# Side-chain swaps in a nanobody against a bacterial metal-dependent hydrolase

A histidine on one of the target's helices stood out at this site: two aromatic rings of the starting nanobody met it, and one of those side chains also hydrogen-bonded to it. The target was a bacterial metal-dependent hydrolase. All structures and effects on binding described here were predicted by computer, and none was measured at the bench.

Target sequence: MTAWRDKDEFKARVLEWADKLGVKAHSLSVRPMRRKWASCSTAGNLSFNSELLDLNRELGDYVIVHELLHFHAPNHGKLWKSLMRAHLGDYEVQADRLPVLGESTTPGQPPPKKHPNRSAS

Starting nanobody: DVQLVESGGGLVQAGGSLRLSCAASGFTFSDYVMYWGRQAPGKGREWVSFINNKGSYTAYASSVKGRFTISRDNAKNTLYLQMNNLKPEDTALYYCAKLKAGGGPGDDASWGQGTQVTVSS

Predicted starting complex, target first:
């Protein structure tokens, strides 16, 4: 499977998922981000880390749906988990494979895992 | 001002069918994602089915997939759940819910009072 062609292809996939999930974002950007795979402001401004373009399509979809479902379920409780499974199936496989940002990878070792929504509170 | 009124519940024998309706008022129905949930006696609420604002995308909990069909009629402001091949474990109070419209992350669901479905042997 090939990685994403460019930012425009990734943005189109975000909009496709947004239409499916009934989510209307105020704005959408794909840009370098140091510590997060994705973020969303309370005003609905979506940002996705441009490093996602180097990952496979399944990981991209996981991050996209993860972020978009917070419009409906703001925490990772039972509702959020149920919606993730309904839309992506066994999404926990992708969660386990998502690289950790900002950490070097020793040759022969898998990268540490991170969740895409990393905003502290 | 927002009202969601479920109907169509009742007592039915295992293997039977029911069609639930949810009449909506006080908001622009066609702008909202809708879903059905249920609560069995002594249990927490369980998500059942999801439909986007256009009706073009649906999703189901694994326990009802293939047996239940969610639909909507945006001209009549009505959400439906067709339930086929009912089982005793489907016995529950069924609620429709309106999910928050776009504009930002949040879990601001409005729920109806529910309609009782009882499936006997």
């Amino acid at each position: 499977m090939t990685a994403w062609r460019d930012k425009d292809e990734f943005k189109a996939r975000v909009l496709e998922w947004a239409d499916k999930l009934g989510v209307k974002a105020h704005s959408l950007s794909v840009r370098p981000m140091r510590r997060k795979w994705a973020s969303c402001s309370t005003a609905g401004n979506l940002s996705f880390n441009s490093e996602l373009l180097d990952l496979n399509r399944e990981l991209g979809d996981y991050v996209i749906v993860h972020e978009l479902l917070h419009f409906h379920a703001p925490n990772h409780g039972k509702l959020w988990k149920s919606l993730m499974r309904a839309h992506l199936g066994d999404y926990e496989v992708q969660a386990d494979r998502l690289p950790v940002l900002g950490e070097s990878t020793t040759p022969g070792q898998p990268p540490p895992k991170k969740h895409p929504n990393r905003s502290a509170s | 001002d927002v009202q969601l009124v479920e109907s169509g519940g009742g007592l039915v024998q295992a293997g039977g069918s029911l069609r639930l309706s949810c009449a909506a008022s006080g908001f622009t129905f066609s702008d909202y994602v809708m879903y059905w949930g249920r609560q069995a006696p002594g249990k927490g609420r369980e998500w059942v089915s999801f439909i986007n604002n256009k009706g073009s995308y649906t999703a189901y909990a694994s326990s009802v997939k293939g047996r239940f069909t969610i639909s909507r009629d945006n001209a009549k402001n009505t959400l439906y759940l067709q339930m086929n091949n009912l089982k005793p474990e489907d016995t529950a109070l069924y609620y429709c819910a309106k999910l928050k419209a776009g504009g930002g992350p949040g879990d601001d669901a409005s729920w109806g009072q529910g309609t009782q479905v009882t499936v006997s042997s």

Residues are numbered sequentially along each chain, without an antibody numbering scheme. That histidine, target H87, lay against F50 and Y57 of the nanobody's CDR2 loop, which also reached target D19, K20 and L21. Framework residue W47 covered target L79, S82, L83 and A86, while V33 in CDR1 and L99 in CDR3 met target H72. Each mutant was built on the reference, the best design up to that point, and compared with it.

Mutant 1. F50T replaced the CDR2 ring that rested on target L21 and H87. The swap was predicted to be strongly deleterious, and the starting design remained the reference. The mutant could not be placed reliably on the target. Threonine was probably too small and polar to fill the space between a leucine and a histidine ring.

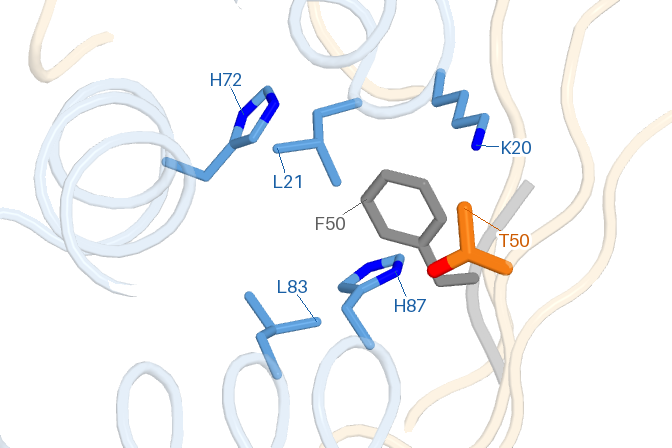
F50T near target K20, L21, H72, L83 and H87, with the old side chain gray, the new one orange and target residues blue. Throughout, dashed lines are the polar contacts of just the one model drawn; some don't hold up in repeat predictions, and the text doesn't count them.

Mutant 2. Y57H changed the CDR2 tyrosine that lay against target K20 and H87 and hydrogen-bonded to the latter. The modelled interaction got stronger, and this mutant became the reference. Histidine kept those contacts, and binder A59 now touched target H87 too. The smaller ring may have let the loop settle closer while preserving the hydrogen bond.

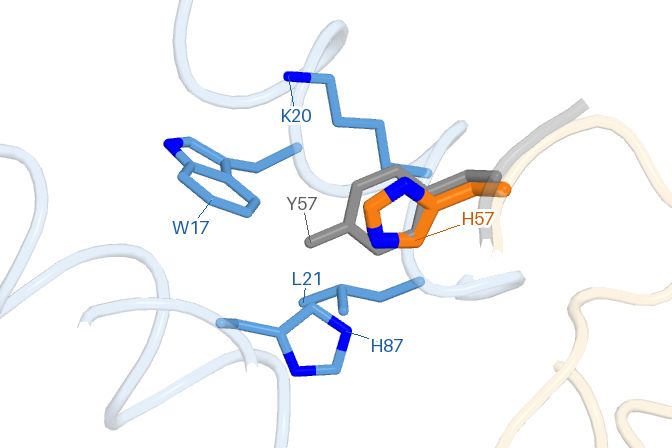
Y57H with target W17, K20, L21 and H87.

Mutant 3. N53Q lengthened a CDR2 amide that only grazed target G22. It was predicted to be neutral and was not kept. Glutamine leaned on G22 and hydrogen-bonded to its backbone, but binder F50 lost contact with target L83, so gain and loss may have cancelled.

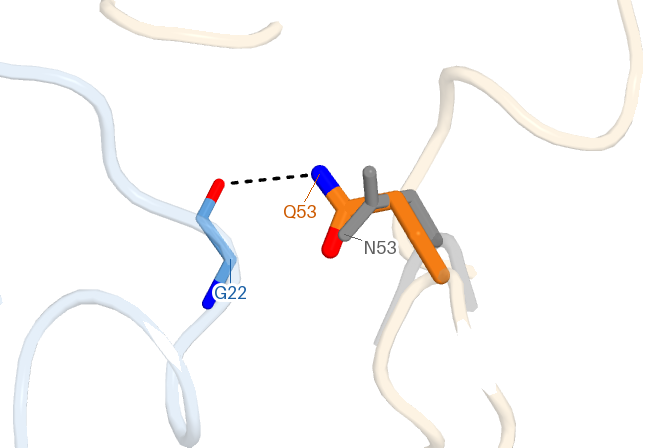
N53Q beside target G22.

Mutant 4. N52D put an acid in place of the CDR2 amide that hydrogen-bonded to the backbone of target D19 and K20. The mutant was far inferior by the score and was dropped. No dependable complex emerged. Asparagine can donate hydrogen bonds to backbone carbonyls whereas aspartate cannot, and a negative charge near target D19 probably added to the cost.

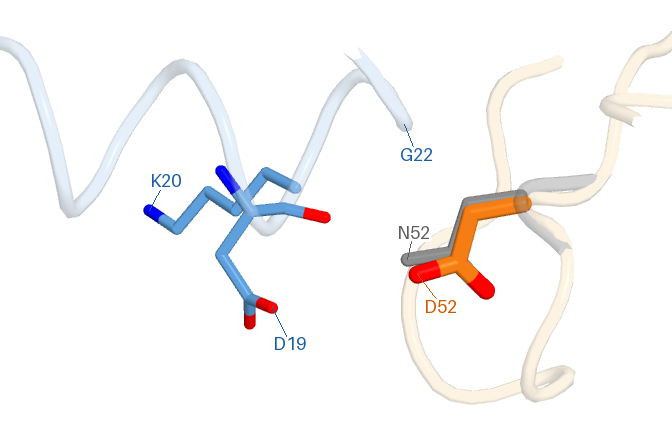
N52D laid onto the reference pose, with target D19, K20 and G22.

Mutant 5. N52E introduced a longer acid at the same backbone-binding position. The modelled interaction got much weaker, so N52 stayed. The nanobody's placement was again uncertain. Extra reach apparently could not make up for a missing donor and an added charge.

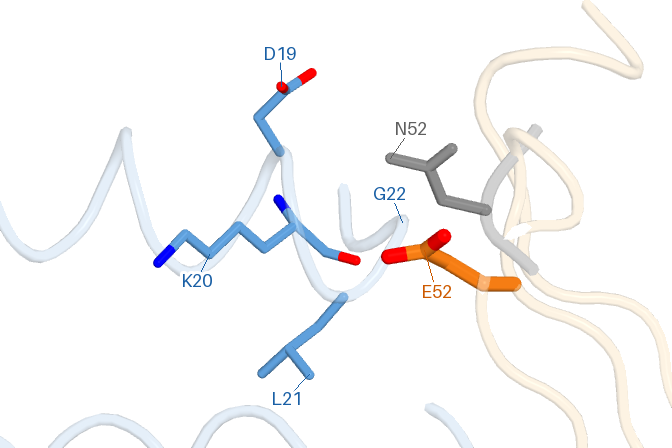
N52E with target D19, K20, L21 and G22.

Mutant 6. L99E gave a charge to the CDR3 position that rested against target H72. It was predicted to be highly deleterious and was discarded. There was no trustworthy arrangement to inspect, but partly burying a carboxylate where leucine had been would plausibly be costly.

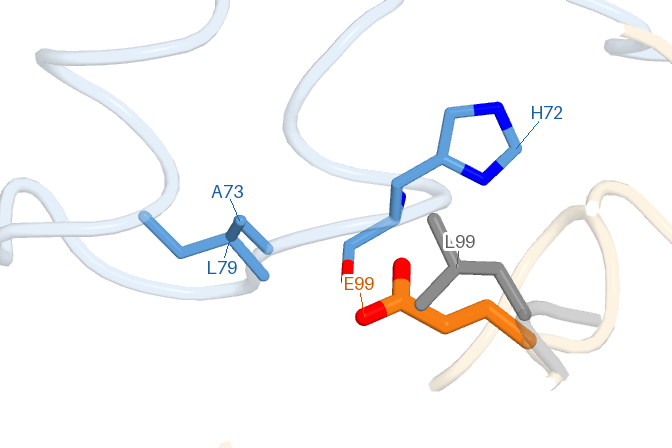
L99E overlaid on the reference pose, near target H72, A73 and L79.

Mutant 7. N53Y+H57W+G104R enlarged three residues. In CDR2, N53 had brushed target G22, and H57 had met K20 and hydrogen-bonded to H87; in CDR3, G104 had skimmed target T42, G44 and F71. The combination was far inferior by the score and was set aside. It gave no clear binding mode. Crowding was a possible cause, though no single swap could be blamed.

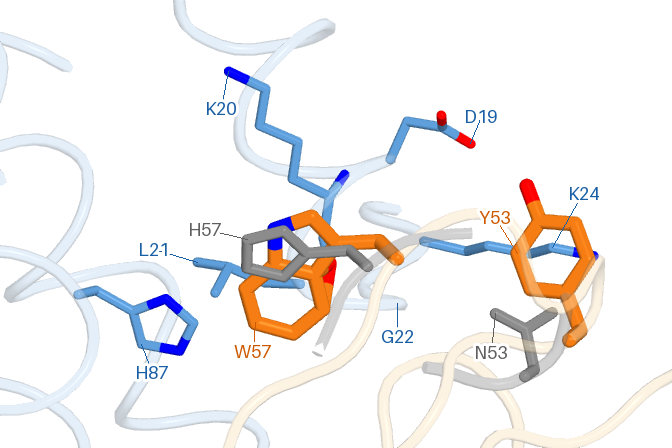
H57W and N53Y with target D19, K20, L21, G22, K24 and H87.

Mutant 8. Y35W enlarged a CDR1 ring that sat against target L79. The modelled interaction weakened sharply, and tyrosine was retained. The mutant found no convincing position on the target, perhaps because the broader indole did not fit beside that helix.

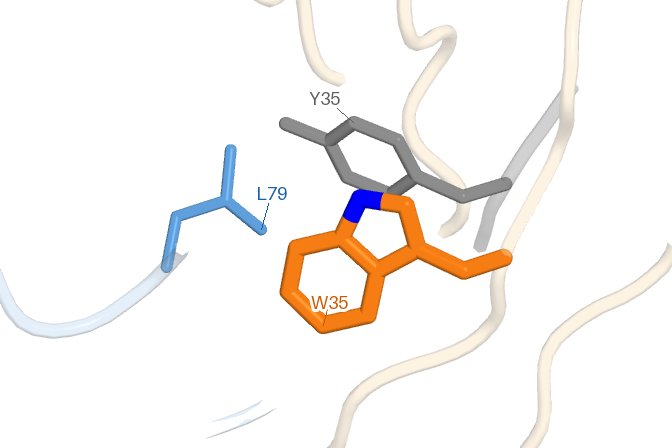
Y35W beside target L79.

Mutant 9. A59L+P105T altered a CDR2 alanine touching target H87 and a CDR3 proline touching target C40 and H70. The pair was predicted to be strongly deleterious and was not adopted. The complex was too uncertain to interpret. Leucine may have crowded H87, or losing proline may have changed the loop's shape.

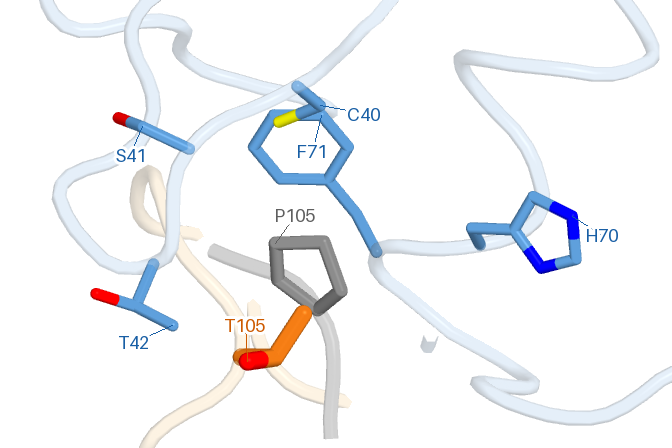
P105T with target C40, S41, T42, H70 and F71.

Mutant 10. K100L replaced a CDR3 lysine whose backbone hydrogen-bonded to target H72. It was inferior by the score, and the reference stood. The nanobody shifted, leaving leucine in only marginal contact with target F71 and H72. Although the old bond came from the backbone, the side chain seemed to influence how the loop lay.

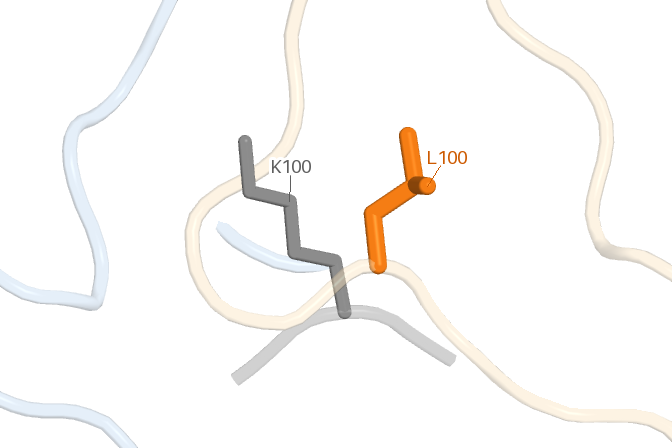
K100L, with the earlier binder laid onto the new pose.

Mutant 11. H57F put a nonpolar ring where the CDR2 histidine touched target K20 and hydrogen-bonded to H87. The modelled interaction got far weaker, and H57 was kept. No reliable placement was found. Tyrosine and histidine had both made a hydrogen bond that phenylalanine cannot, suggesting that a ring alone was not enough here.

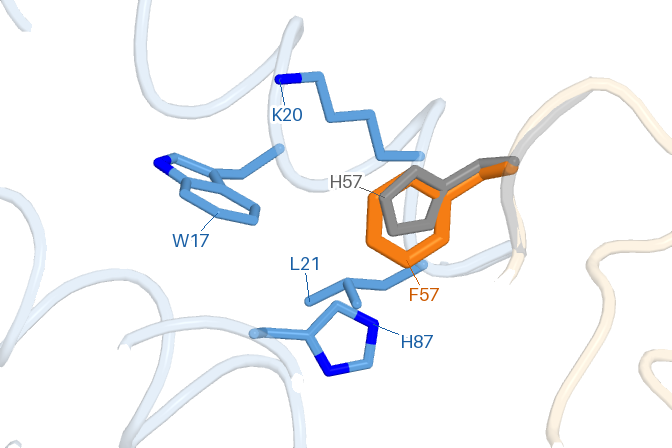
H57F superposed on the reference pose, with target W17, K20, L21 and H87.

Mutant 12. A101T+G102R enlarged two CDR3 residues with only faint contacts, A101 to target G22 and G102 to target V23, K24 and F71. The pair was predicted to be beneficial and joined Y57H in the reference. T101 rested on target G22 and made a main-chain hydrogen bond with K24, while R102 lay along K24. Binder G104 gained a main-chain bond with target T42. The loop was probably better seated, but neither swap was tested alone.

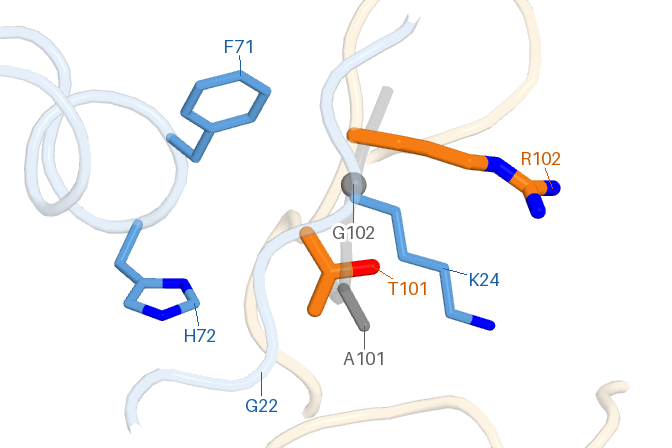
A101T+G102R with target G22, K24, F71 and H72.

Mutant 13. K100S+G103H changed the lysine whose backbone bonded to target H72 and a CDR3 glycine that grazed target K24, T42, A43, G44 and F71. The mutant was inferior by the score and was dropped. S100 kept the H72 bond and H103 just reached F71, but binder R102 lost its contact with target K24, and G104 its bond to T42. The loop had apparently loosened.

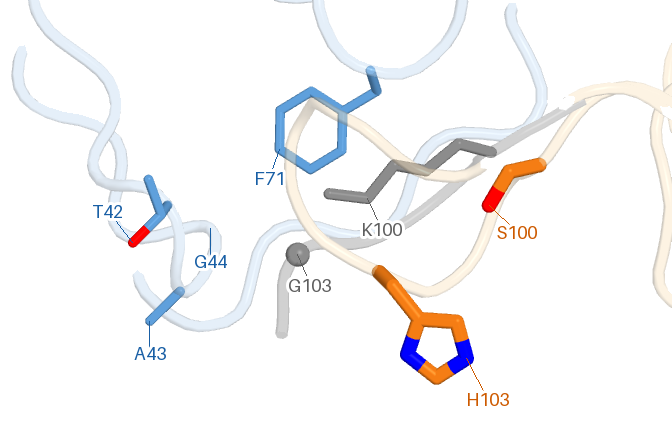
K100S+G103H near target T42, A43, G44 and F71.

Mutant 14. G103H alone replaced that glycine, with its light contacts around target T42 and F71. The modelled interaction got weaker, so glycine stayed. Histidine merely brushed target K24 and F71, and the bond from binder G104 to target T42 disappeared. This turn may have needed glycine's small size or flexibility.

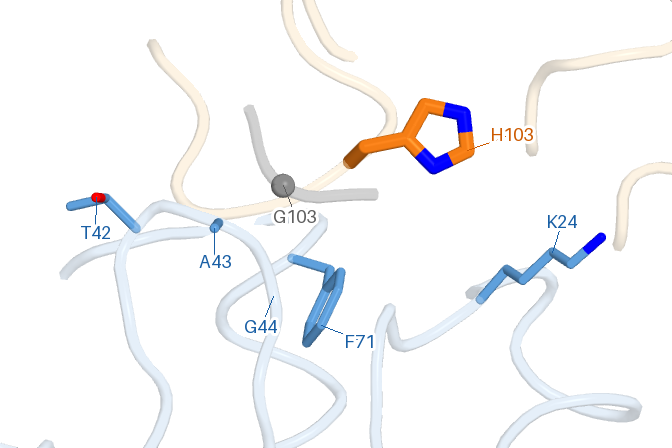
G103H with target K24, T42, A43, G44 and F71.

Mutant 15. F50Y+N52D+R102M spanned CDR2 and CDR3. F50 had been nestled among target L21, H72, L83 and H87, N52 had bonded to the target K20 backbone, and R102 had touched target K24. The set was predicted to be severely deleterious and was rejected. It yielded no credible complex. N52D had done as much alone in an earlier reference, so the other two swaps could not be judged.

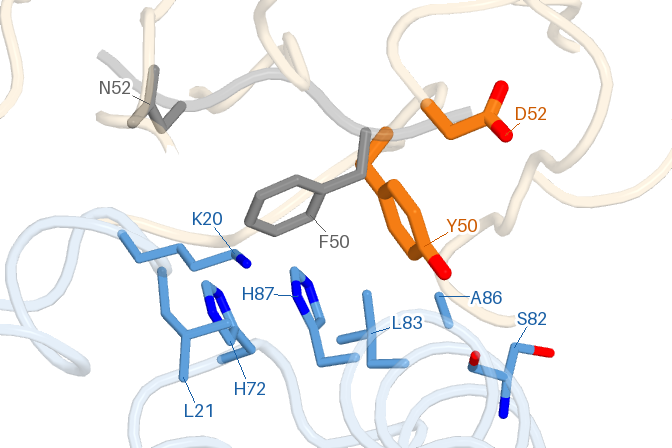
F50Y and N52D with target K20, L21, H72, S82, L83, A86 and H87.

Mutant 16. K100S alone shortened the residue whose backbone bonded to target H72. It was inferior by the score, leaving the reference unchanged. That bond survived, but binder T101 lost its bond to target K24, R102 its contact with K24, and G104 its bond to target T42. Lysine probably helped to hold this version of the loop in shape.

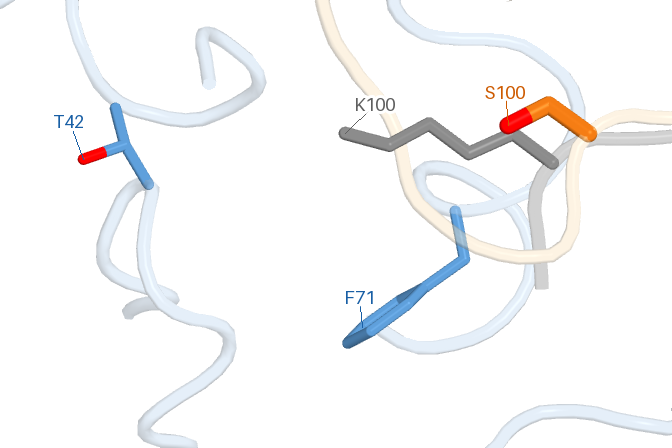
K100S near target T42 and F71.

Mutant 17. Y35L+R102L placed leucines at a CDR1 position that now only skimmed target L79 and at the CDR3 position lying against target K24. The modelled interaction weakened, and neither swap was carried forward. Each leucine scarcely reached its partner, and the main-chain bonds from binder T101 and G104 were lost. R102L was the nearer suspect for unsettling CDR3, but its effect was not isolated.

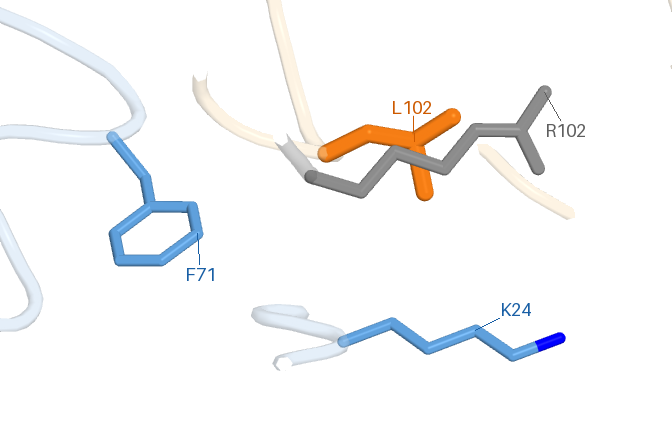
R102L with target K24 and F71.

Mutant 18. L99A+K100S+P105S put three small residues into CDR3. L99 had leaned on target H72, K100 had bonded to it through the backbone, and P105 by now had no consistent target contact. The mutant was superior by the score and became the reference. A99 and S100 preserved both H72 contacts, while the T101 and G104 main-chain bonds and the R102 contact with target K24 vanished. The contacts did not explain the gain. Since K100S alone had been predicted to be deleterious, its companions presumably outweighed or altered its effect.

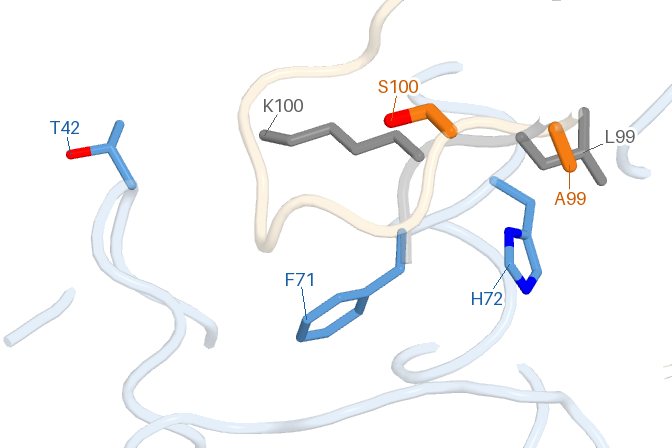
L99A and K100S with target T42, F71 and H72.

Mutant 18 was the best design overall, carrying Y57H+L99A+K100S+A101T+G102R+P105S. It was far superior to the start by the score, although its interface was predicted with only moderate confidence.

Final nanobody: DVQLVESGGGLVQAGGSLRLSCAASGFTFSDYVMYWGRQAPGKGREWVSFINNKGSHTAYASSVKGRFTISRDNAKNTLYLQMNNLKPEDTALYYCAKASTRGGSGDDASWGQGTQVTVSS

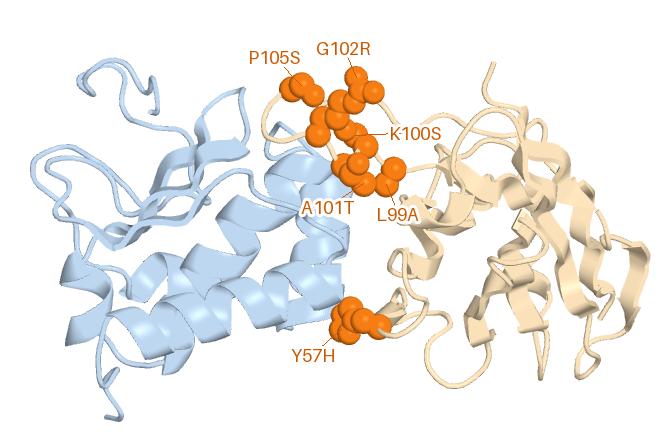
The final complex, with the target pale blue, the nanobody pale orange and side chains that differ from the start as orange spheres.

Against this target, the predictions favored a binder anchored by CDR2. That meant a large hydrophobic ring at position 50 against target L21, L83 and H87, and a neutral hydrogen-bond donor at 52 for the backbone of target D19 and K20. At 57 they favored a compact ring able to hydrogen-bond to target H87, with histidine ahead of tyrosine. Binder Y35 and W47 covered the helical patch around target L79 and L83, and A59 met H87. Binder V33 touched target G22 and H72, the R45 backbone bonded to target K78, and K54 formed a salt bridge with target D19, though these three positions and W47 were never varied.

In CDR3, the predictions favored a nonpolar residue at 99 and a backbone hydrogen bond from 100, both directed at target H72, along with glycine at 103. This loop improved through combined swaps, and more contacts did not always mean a stronger modelled interaction. The changes to avoid, by these predictions, were acids at 52 or 99, a small polar residue at 50, phenylalanine at 57, tryptophan at 35, and leucine or serine at 100 as a lone swap.